An antibody Fv against a bacterial plasmid stabilization protein

The starting design is an antibody Fv that lies across a strand and the neighbouring helices of a bacterial plasmid stabilization protein. All structures and binding effects here are model predictions, and none is an experimental finding.

Target sequence: MYEILLERQAEKDLKRLPPVIFARIISHLKGLAENPKPVGCRKIVGAEYDWRIRVGDYRIIYELDDKLHTVKVWRIKHRREAYR

Starting design: VH: QVQLVESGGGSVQPGRSLRLSCEASGFNFEFSILHWVRQPPGKGLEWVSSILIFEAFTAYADSVKGRFTISRDNARNSLYLQMNSLRLEDTAFYYCAKGLGDRLSLYTGLAYWGQGTLVTVSS VL: QSVLTQPPSASGTPGQRVTISCSGSSSNIGRAFVYWYQQLPGTAPKLLIYRNNERPSGVPDRFSGSRSGTSASLAISGLRSEDEADYYCAAWDSSDFLRLVFGTGTKVTVL

Predicted structure:
Amino acid sequence: MYEILLERQAEKDLKRLPPVIFARIISHLKGLAENPKPVGCRKIVGAEYDWRIRVGDYRIIYELDDKLHTVKVWRIKHRREAYR
Amino acid sequence: QVQLVESGGGSVQPGRSLRLSCEASGFNFEFSILHWVRQPPGKGLEWVSSILIFEAFTAYADSVKGRFTISRDNARNSLYLQMNSLRLEDTAFYYCAKGLGDRLSLYTGLAYWGQGTLVTVSS
Amino acid sequence: QSVLTQPPSASGTPGQRVTISCSGSSSNIGRAFVYWYQQLPGTAPKLLIYRNNERPSGVPDRFSGSRSGTSASLAISGLRSEDEADYYCAAWDSSDFLRLVFGTGTKVTVL
């Protein structure tokens, strides 16, 4: 089981989530702790070590640190925020 | 420097209630996961409850579920444990604790502990 | 309620190596990191080992941890009188959200 660490911006993203979405995100973070490369994860093109998973209209963007067995979450953002 | 200071312990009869408080400083309380751990005198550690950054996301040991309520007041940097329907087996030192590091983290070790407050349940 | 099983006591003379076992299940030690806590008499627990075998700053390298299958072990090499304390293993348990399980505790005595 990996430790899940939220970086500063991901903490702020999490605070802004509606409660139902927050609960789903927390459930997926628990899943990443058990398997950091779940079915449906994708490596982000142009970022050597960044991954994403989809949670409805939201994306969890994370870095996998195999040496420390840590998932570092960078962002939890709505897909539409990428078009702003 | 992280500080956690428990208070509110005391002696009560079975079936009564107590509320424990934990005053916190030296870290970003709002974005911290916080825990209560108890230890009966002369016995081992037992996890009691945890609370995420929102009060709706709590966890409890089976032995206290339905009787104890963990809560937090981010404006006062305070963690609480409301203990109802107290039983003899709830007699213990109660510690509040915080995980390792300055960031919100799941499934980490408990690096910071208070001094504990004693709850005695006896008739 | 789940609990991790430890021997109630262990002892050694100064300079010896003492080991403490910790037995759990596939829902905790079998899939989660093991943490170790040292509790000196009259004090709160102190995080001694995290992530199975890593030491926080200030913990001497004579303390080491390991994990295999559903069991873990803490080793104290070069035993010193200041190591006389209670030791607890702990692990997060996957059977429920944010469930933490402690070991039964081991009193280490320095003879």
């Amino acid at each position: 089981m990996y430790e899940i660490l939220l970086e500063r911006q991901a903490e702020k993203d999490l605070k802004r989530l509606p409660p139902v979405i927050f609960a789903r995100i927390i459930s997926h973070l628990k899943g990443l702790a058990e398997n950091p490369k779940p079915v449906g994860c994708r490596k982000i093109v142009g970022a050597e070590y960044d991954w994403r998973i989809r949670v409805g209209d939201y994306r969890i963007i994370y870095e996998l640190d195999d040496k420390l067995h840590t998932v570092k979450v960078w962002r939890i953002k709505h897909r539409r925020e990428a078009y702003r | 420097q992280v500080q956690l200071v428990e208070s509110g312990g005391g002696s009560v009869q079975p079936g009564r209630s107590l509320r424990l408080s934990c005053e916190a400083s030296g870290f970003n309380f709002e974005f911290s996961i916080l825990h209560w751990v108890r230890q009966p005198p002369g016995k081992g550690l037992e996890w009691v409850s945890s609370i995420l950054i929102f009060e709706a996301f709590t966890a409890y040991a089976d032995s206290v579920k339905g009787r104890f309520t963990i809560s937090r007041d981010n404006a006062r940097n305070s963690l609480y444990l409301q203990m109802n329907s107290l039983r003899l087996e709830d007699t213990a030192f109660y510690y509040c604790a915080k995980g390792l590091g300055d960031r919100l983290s799941l499934y980490t070790g408990l690096a910071y502990w208070g001094q504990g407050t004693l709850v005695t349940v006896s008739s | 309620q789940s609990v991790l099983t430890q021997p109630p006591s262990a002892s050694g003379t100064p300079g010896q190596r003492v080991t403490i076992s910790c037995s759990g299940s596939s829902s905790n030690i079998g899939r989660a990191f093991v943490y170790w806590y040292q509790q000196l008499p009259g004090t709160a627990p102190k995080l001694l080992i995290y992530r199975n075998n890593e030491r926080p700053s200030g913990v001497p390298d004579r303390f080491s941890g390991s994990r295999s299958g559903t069991s873990a072990s803490l080793a104290i090499s070069g035993l010193r009188s200041e190591d006389e304390a209670d030791y607890y293993c702990a692990a997060w348990d996957s059977s429920d959200f944010l469930r933490l399980v402690f070991g039964t505790g081991t009193k280490v005595t320095v003879l």

Residues are numbered sequentially along each chain, without an antibody numbering scheme. In the heavy chain, CDR-H3 runs beside the target's first strand, where heavy L104 and L106 form backbone hydrogen bonds with target L6 and I4. CDR-H2 rests on a hydrophobic patch around target L14, F22 and I26, and CDR-H1 reaches target E11 and K15. The light chain mainly meets target M1 and E3. Each candidate is built on, and compared with, the best design so far, called the working design.

The first candidate is heavy F54->Y + heavy R103->D. The phenylalanine packs against target K15 and F22, and the arginine against target E7 and R8, despite sharing a charge with R8. The pair is predicted to weaken the interaction greatly. No reliable pose emerges, so the cause is unclear, but an acid facing target R8 offers no easy gain here.

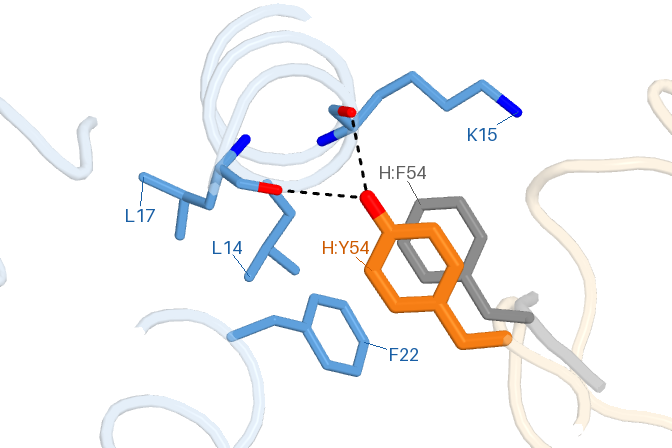
Heavy F54->Y beside target L14, K15, L17 and F22, with the old side chain gray, the new one orange and the target's residues blue. In every panel, a dashed line is a polar contact in that particular model; the description keeps to bonds found in a majority of the models.

Next comes heavy F57->L + heavy L100->A + light A32->R + light F97->P. Heavy F57 touches target F22 and A23, light A32 touches target M1, light F97 touches target I26, and heavy L100 has no steady contact. If tested, this candidate should come out behind the working design. Its placement is uncertain, though replacing two aromatic rings may thin the hydrophobic contact.

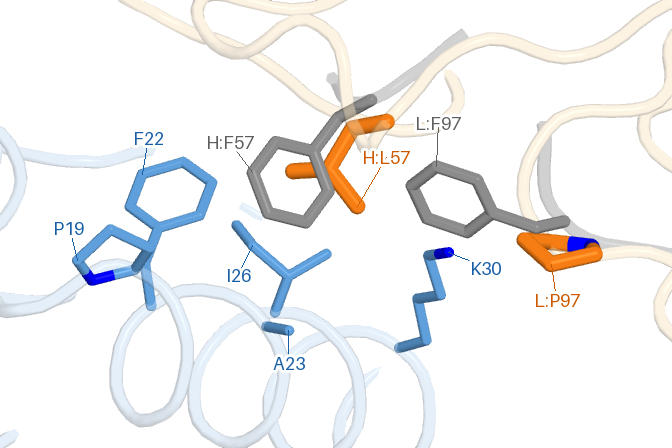
Heavy F57->L and light F97->P with target P19, F22, A23, I26 and K30.

Heavy I53->K + heavy R103->P + light A32->L alters contacts with target L14 and F22, target E7 and R8, and target M1, respectively. The variant is predicted to be strongly affinity-lowering. It finds no dependable pose. A charge on the hydrophobic patch and a proline beside the paired backbone are both plausible liabilities.

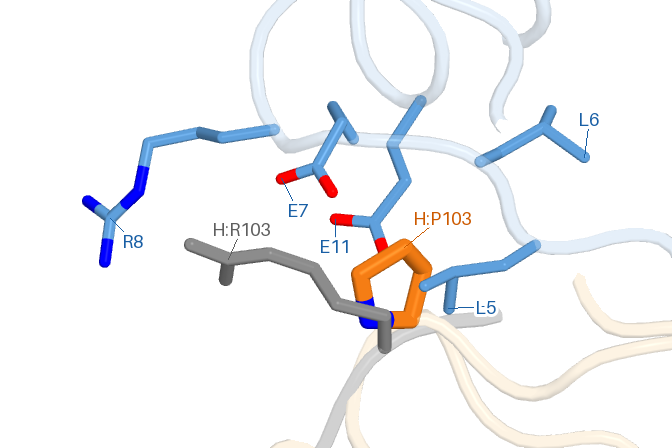
Heavy R103->P, overlaid on the earlier design's pose, with target L5, L6, E7, R8 and E11.

In heavy E55->R + heavy S105->A, the glutamate has no steady partner and the serine packs against target L5. These changes are predicted to strengthen the interaction, and both enter the working design. Heavy R55 now lies against target F22, while heavy A105 grazes target I4 and L5. Heavy F57 gains target I26 and light F97 gains target K30, although heavy T108 trades its hydrogen bond to target E3 for packing. Arginine's long side chain may extend coverage of the patch, but neither change is isolated.

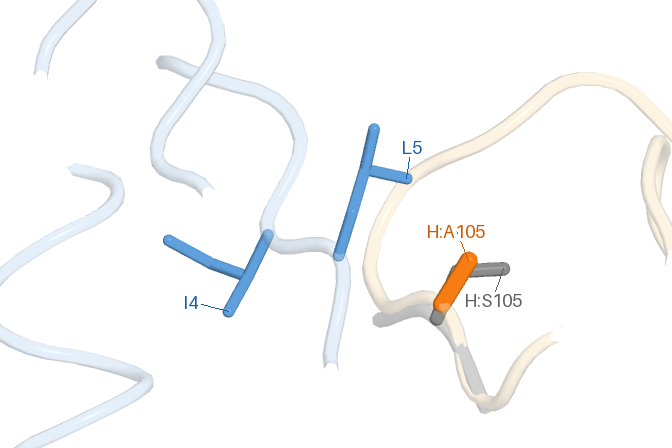
Heavy S105->A with target I4 and L5.

The next candidate is heavy F31->L + heavy F57->E + heavy Y107->N + heavy G109->S. The three rings touch, in order, target E11 and K15, target F22, A23 and I26, and target M1 and A33; the glycine has no steady contact. It should finish far behind the working design. Heavy E57 forms a salt bridge with target K30 and heavy N107 bonds to the backbone of target Y2, but the rings' contacts with target K15, F22, A23, I26 and A33 disappear. The polar gains apparently cannot repay the lost packing.

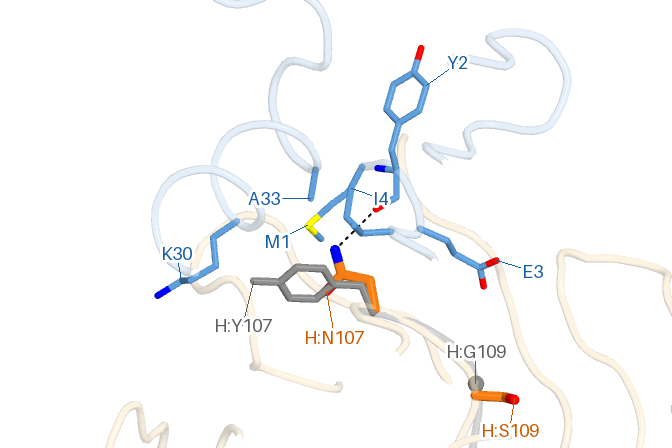
Heavy Y107->N and heavy G109->S with target M1, Y2, E3, I4, K30 and A33.

Heavy F54->G + heavy R55->E + heavy T108->S + light W92->F follows. Heavy F54 covers target L14, K15 and F22, heavy R55 touches target F22, heavy T108 meets target E3, and light W92 grazes target M1. The model classes this variant as roughly affinity-preserving, and the working design stands. Heavy positions 54 and 55 lose contact, while heavy S108 hydrogen-bonds to target E3 and heavy L106 reaches target L29. These gains may offset the losses.

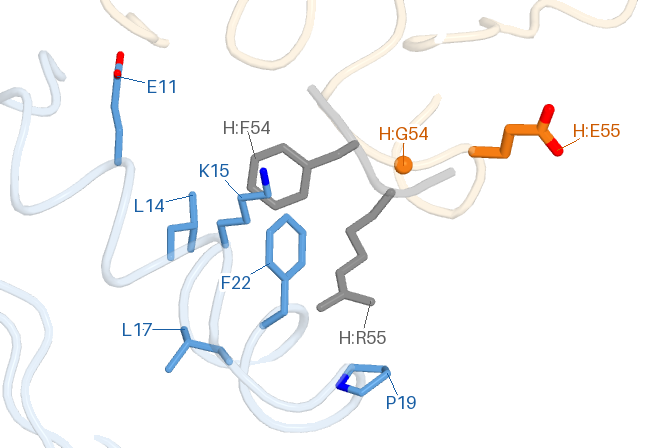
Heavy F54->G and heavy R55->E with target E11, L14, K15, L17, P19 and F22.

Heavy F54->L + heavy T108->S revisits the ring on target L14, K15 and F22 and the threonine on target E3. The predicted effect is a weaker interaction. The leucine keeps only target F22. The serine again bonds to target E3, but light F33 and Y35 lose their contacts with that residue, and heavy R103 leaves target R8. These scattered losses may matter more than side-chain size, since glycine was tolerated at heavy 54.

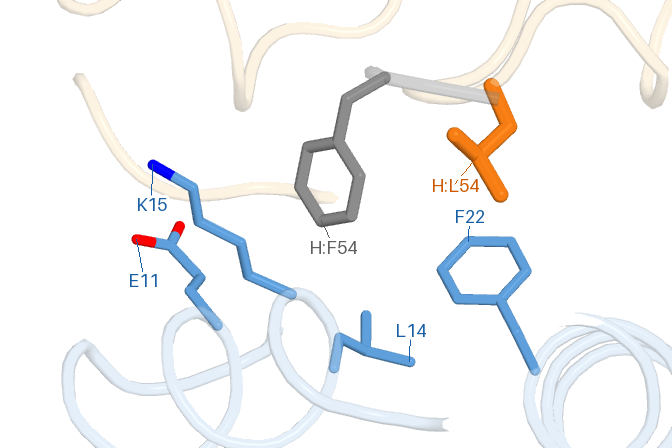
Heavy F54->L with target E11, L14, K15 and F22.

In heavy L106->N + light F33->L, the old leucine pairs with and packs against target I4, and the phenylalanine touches target E3 and H69. If tested, the candidate should fall far behind the working design. The model cannot place it with confidence. Asparagine could keep the backbone bond but probably suits the nonpolar surroundings poorly.

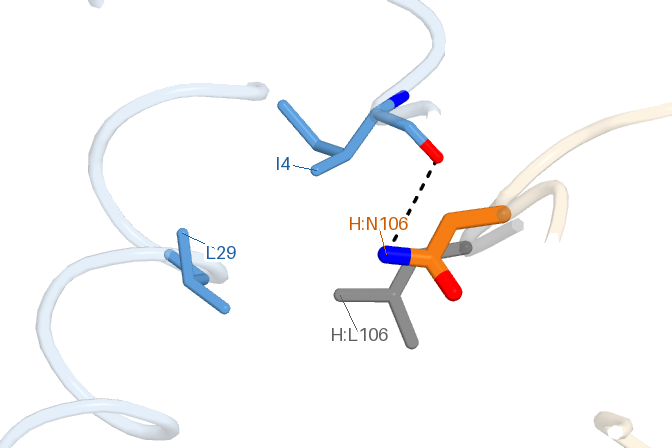
Heavy L106->N with target I4 and L29.

Heavy L52->R + light Y35->R + light F97->Y replaces a leucine on target I26, a tyrosine hydrogen-bonded to target E3, and a ring on target I26 and K30. The variant is computed to be sharply affinity-lowering. No trustworthy pose results, although burying arginine against target I26 could be costly.

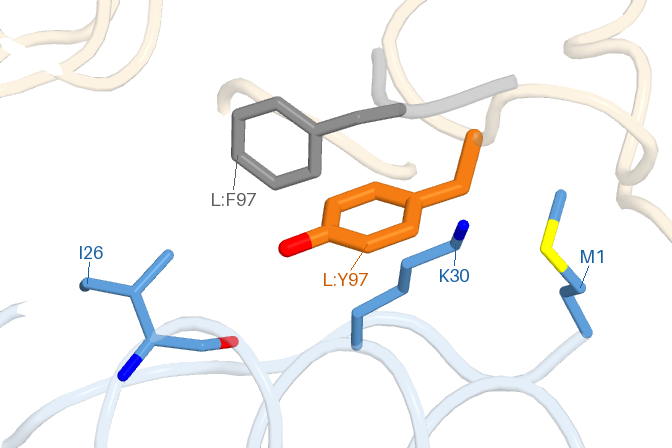
Light F97->Y, overlaid on the earlier design's pose, with target M1, I26 and K30.

Heavy F31->W + heavy F54->K + heavy L106->G + heavy T108->V changes two rings flanking target K15, the leucine on target I4 and the threonine on target E3. Together these are expected to weaken the interaction greatly. The pose is unresolved, but glycine removes packing and loosens the paired backbone, while lysine may be repelled by target K15.

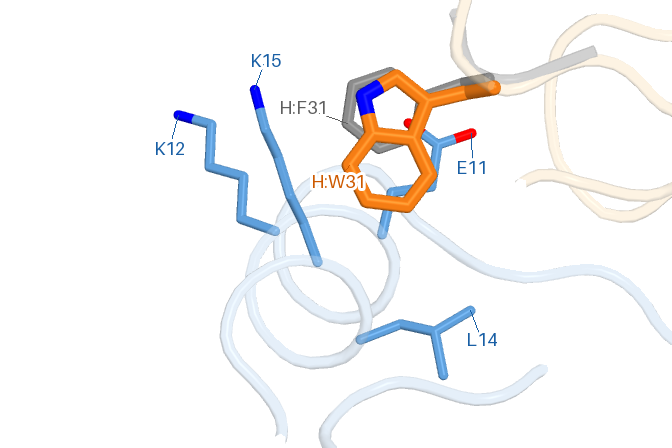
Heavy F31->W, overlaid on the earlier design's pose, with target E11, K12, L14 and K15.

Light F33->T + light N53->S + light L100->A involves only one steady contact residue, the phenylalanine on target E3 and H69. This candidate should come out far ahead, and it becomes the working design with all three changes. Light T33 merely brushes target M1, the other two remain out of contact, and heavy L106 gains target L29. Removing the ring may let the Fv settle better, though effects of the other changes cannot be excluded.

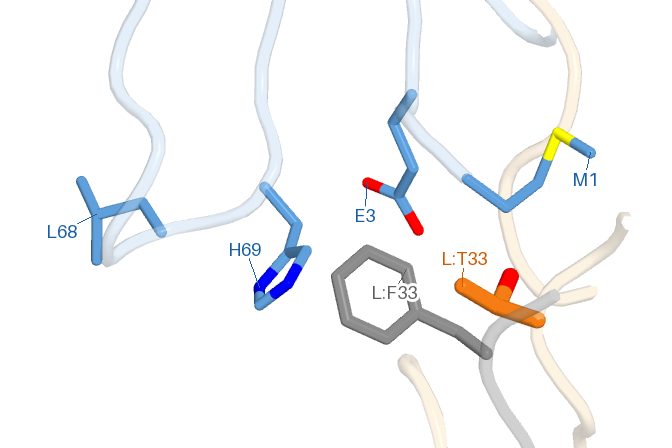
Light F33->T with target M1, E3, L68 and H69.

Light A32->S + light T33->F alters an alanine packed on target M1 and a threonine that grazes it. The prediction marks this variant as strongly affinity-lowering. The ring regains target E3 and H69, while the serine only skims target M1. Alongside the preceding candidate, this suggests that the ring is unfavourable despite its contacts.

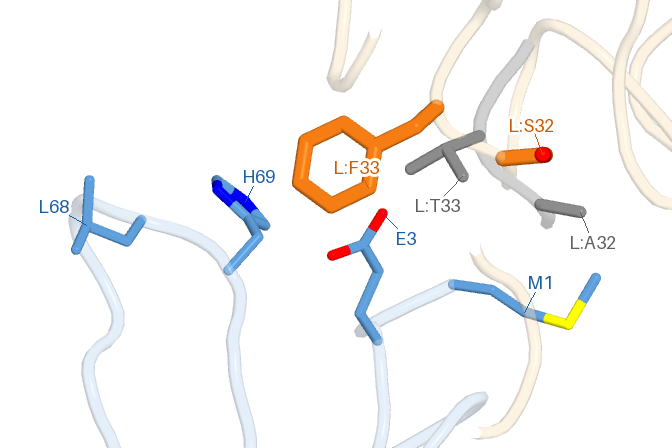
Light T33->F and light A32->S with target M1, E3, L68 and H69.

In heavy L104->E + light Y50->R + light D96->S, the leucine packs on target L6 and E11, and the light residues graze target E3 and K30, respectively. The changes are predicted to weaken the interaction. Heavy E104 keeps the backbone hydrogen bonds but loses the packing, and heavy F31 leaves target K15. Light R50, in the framework, gains a salt bridge to target E3, which probably cannot compensate for replacing leucine with an acid near target E11.

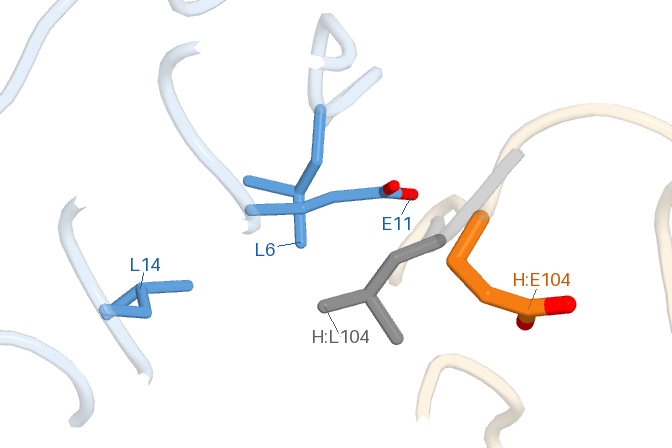
Heavy L104->E with target L6, E11 and L14.

The next combination is heavy F54->L + heavy F57->L + heavy T108->S + light A32->S. Heavy F54 covers target L14, K15 and F22, heavy F57 covers target F22, A23 and I26, heavy T108 grazes target E3, and light A32 meets target M1. It should finish ahead of the working design, and all four changes are carried forward. Heavy L54 keeps all the ring's partners, heavy L57 keeps target I26, and light S32 stays on target M1. Heavy S108 bonds to target E3 as light Y35 loses its own bond there. Each change appeared earlier in a poorer candidate, so their value seems to depend on the surrounding residues.

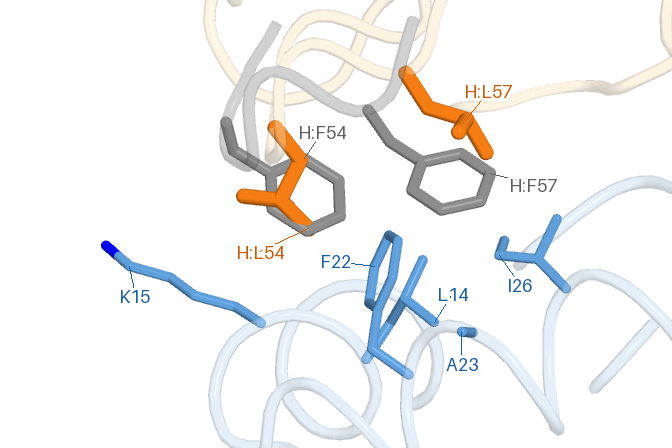
Heavy F54->L and heavy F57->L with target L14, K15, F22, A23 and I26.

Light R31->L + light Y35->V replaces an arginine whose backbone bonds to target M1 and a tyrosine now scarcely touching target E3. The variant is modelled as roughly affinity-preserving and is not adopted. The backbone bond survives with leucine, and the valine has no steady contact, so neither old side chain appears essential.

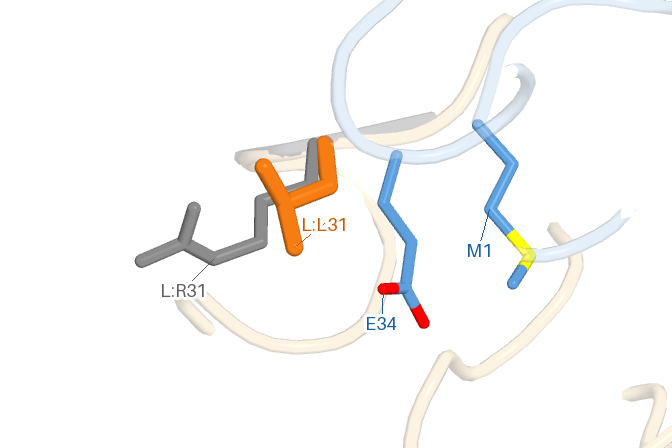
Light R31->L with target M1 and E34.

Heavy E30->G + heavy R55->Y + light T33->F removes a salt bridge to target K15, an arginine now bonded to the backbone of target K15 and L17, and a threonine on target H69. The computed interaction is much weaker. The tyrosine packs on target P19 and F22 without those bonds, and the phenylalanine spreads over target M1, Y2, E3 and H69. Contacts with target I26, L29 and K30 are lost elsewhere, suggesting that the light-chain ring disturbs the fit, though the lost polar bonds may contribute.

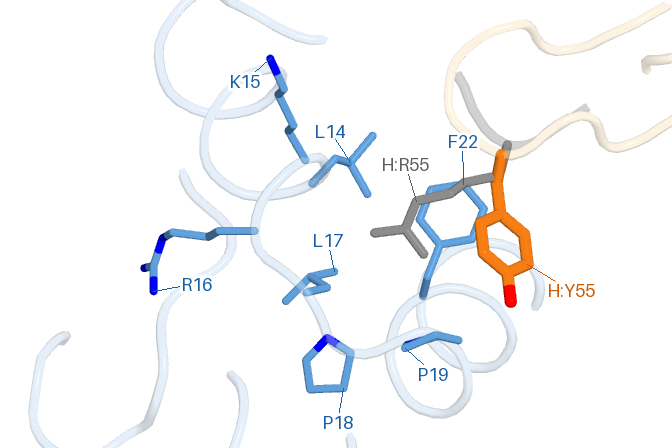
Heavy R55->Y with target L14, K15, R16, L17, P18, P19 and F22.

Heavy R55->V + heavy L106->W + heavy S108->K changes that same arginine, the leucine on target I4 and L29, and the serine bonded to target E3. If tested, it should trail the working design by a wide margin. No convincing pose is found. Tryptophan may be too large for the leucine's site, and valine cannot supply the arginine's side-chain hydrogen bonds.

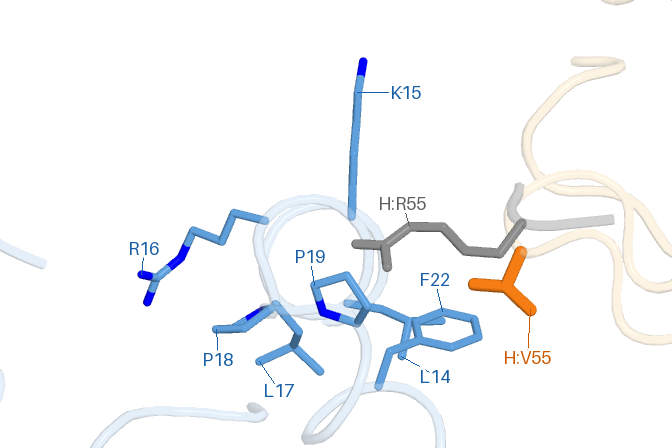
Heavy R55->V, overlaid on the earlier design's pose, with target L14, K15, R16, L17, P18, P19 and F22.

In heavy L57->F + heavy R103->S, the leucine touches target I26 and the arginine lies along target E7 and R8. The variant is predicted to be strongly affinity-lowering. The ring adds target A23 and the serine bonds to target E11, but packing on target E7 and R8 goes, and other contacts with target K15 and F22 are lost. The arginine's reach may outweigh its charge repulsion, although the returning ring could share responsibility.

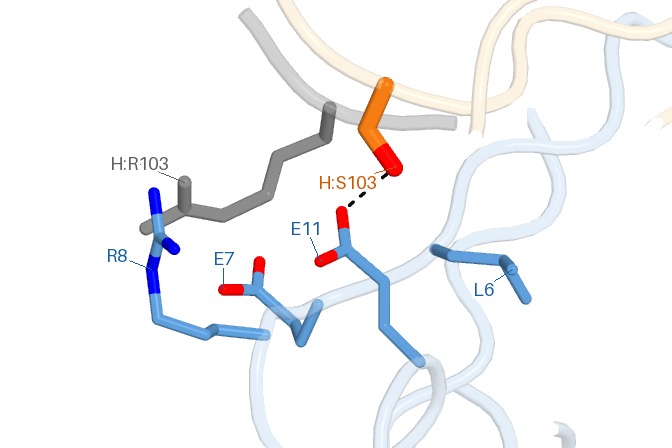
Heavy R103->S with target L6, E7, R8 and E11.

The best design overall carries heavy F54->L + E55->R + F57->L + S105->A + T108->S and light A32->S + F33->T + N53->S + L100->A. It has a confidently modelled interface and is predicted to bind far better than the starting design.

Final design: VH: QVQLVESGGGSVQPGRSLRLSCEASGFNFEFSILHWVRQPPGKGLEWVSSILILRALTAYADSVKGRFTISRDNARNSLYLQMNSLRLEDTAFYYCAKGLGDRLALYSGLAYWGQGTLVTVSS VL: QSVLTQPPSASGTPGQRVTISCSGSSSNIGRSTVYWYQQLPGTAPKLLIYRNSERPSGVPDRFSGSRSGTSASLAISGLRSEDEADYYCAAWDSSDFLRAVFGTGTKVTVL

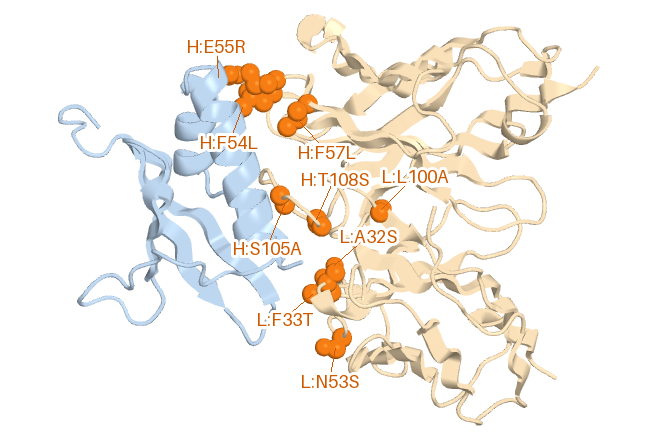
The whole final complex, with the target pale blue, the binder pale orange and side chains that differ from the start as orange spheres.

The predictions favor a binder that pairs its backbone with target I4 and L6 and adds leucine packing from heavy 104 and 106. They favor nonpolar side chains at heavy 52, 53, 54 and 57 and light 97 around target L14, F22 and I26, with leucine sufficient at heavy 54 and 57, and aromatic rings at heavy 31 and 107. The favored polar contacts join heavy E30 to target K15, heavy R55 to the backbone of target K15 and L17, and heavy S108 and light R51 to target E3. Heavy 103 appears best left as arginine, and light 33 as a small residue such as threonine. Although no change was examined alone, the predictions argue against charges on the hydrophobic patch, a ring at light 33, and giving up established packing for a new salt bridge.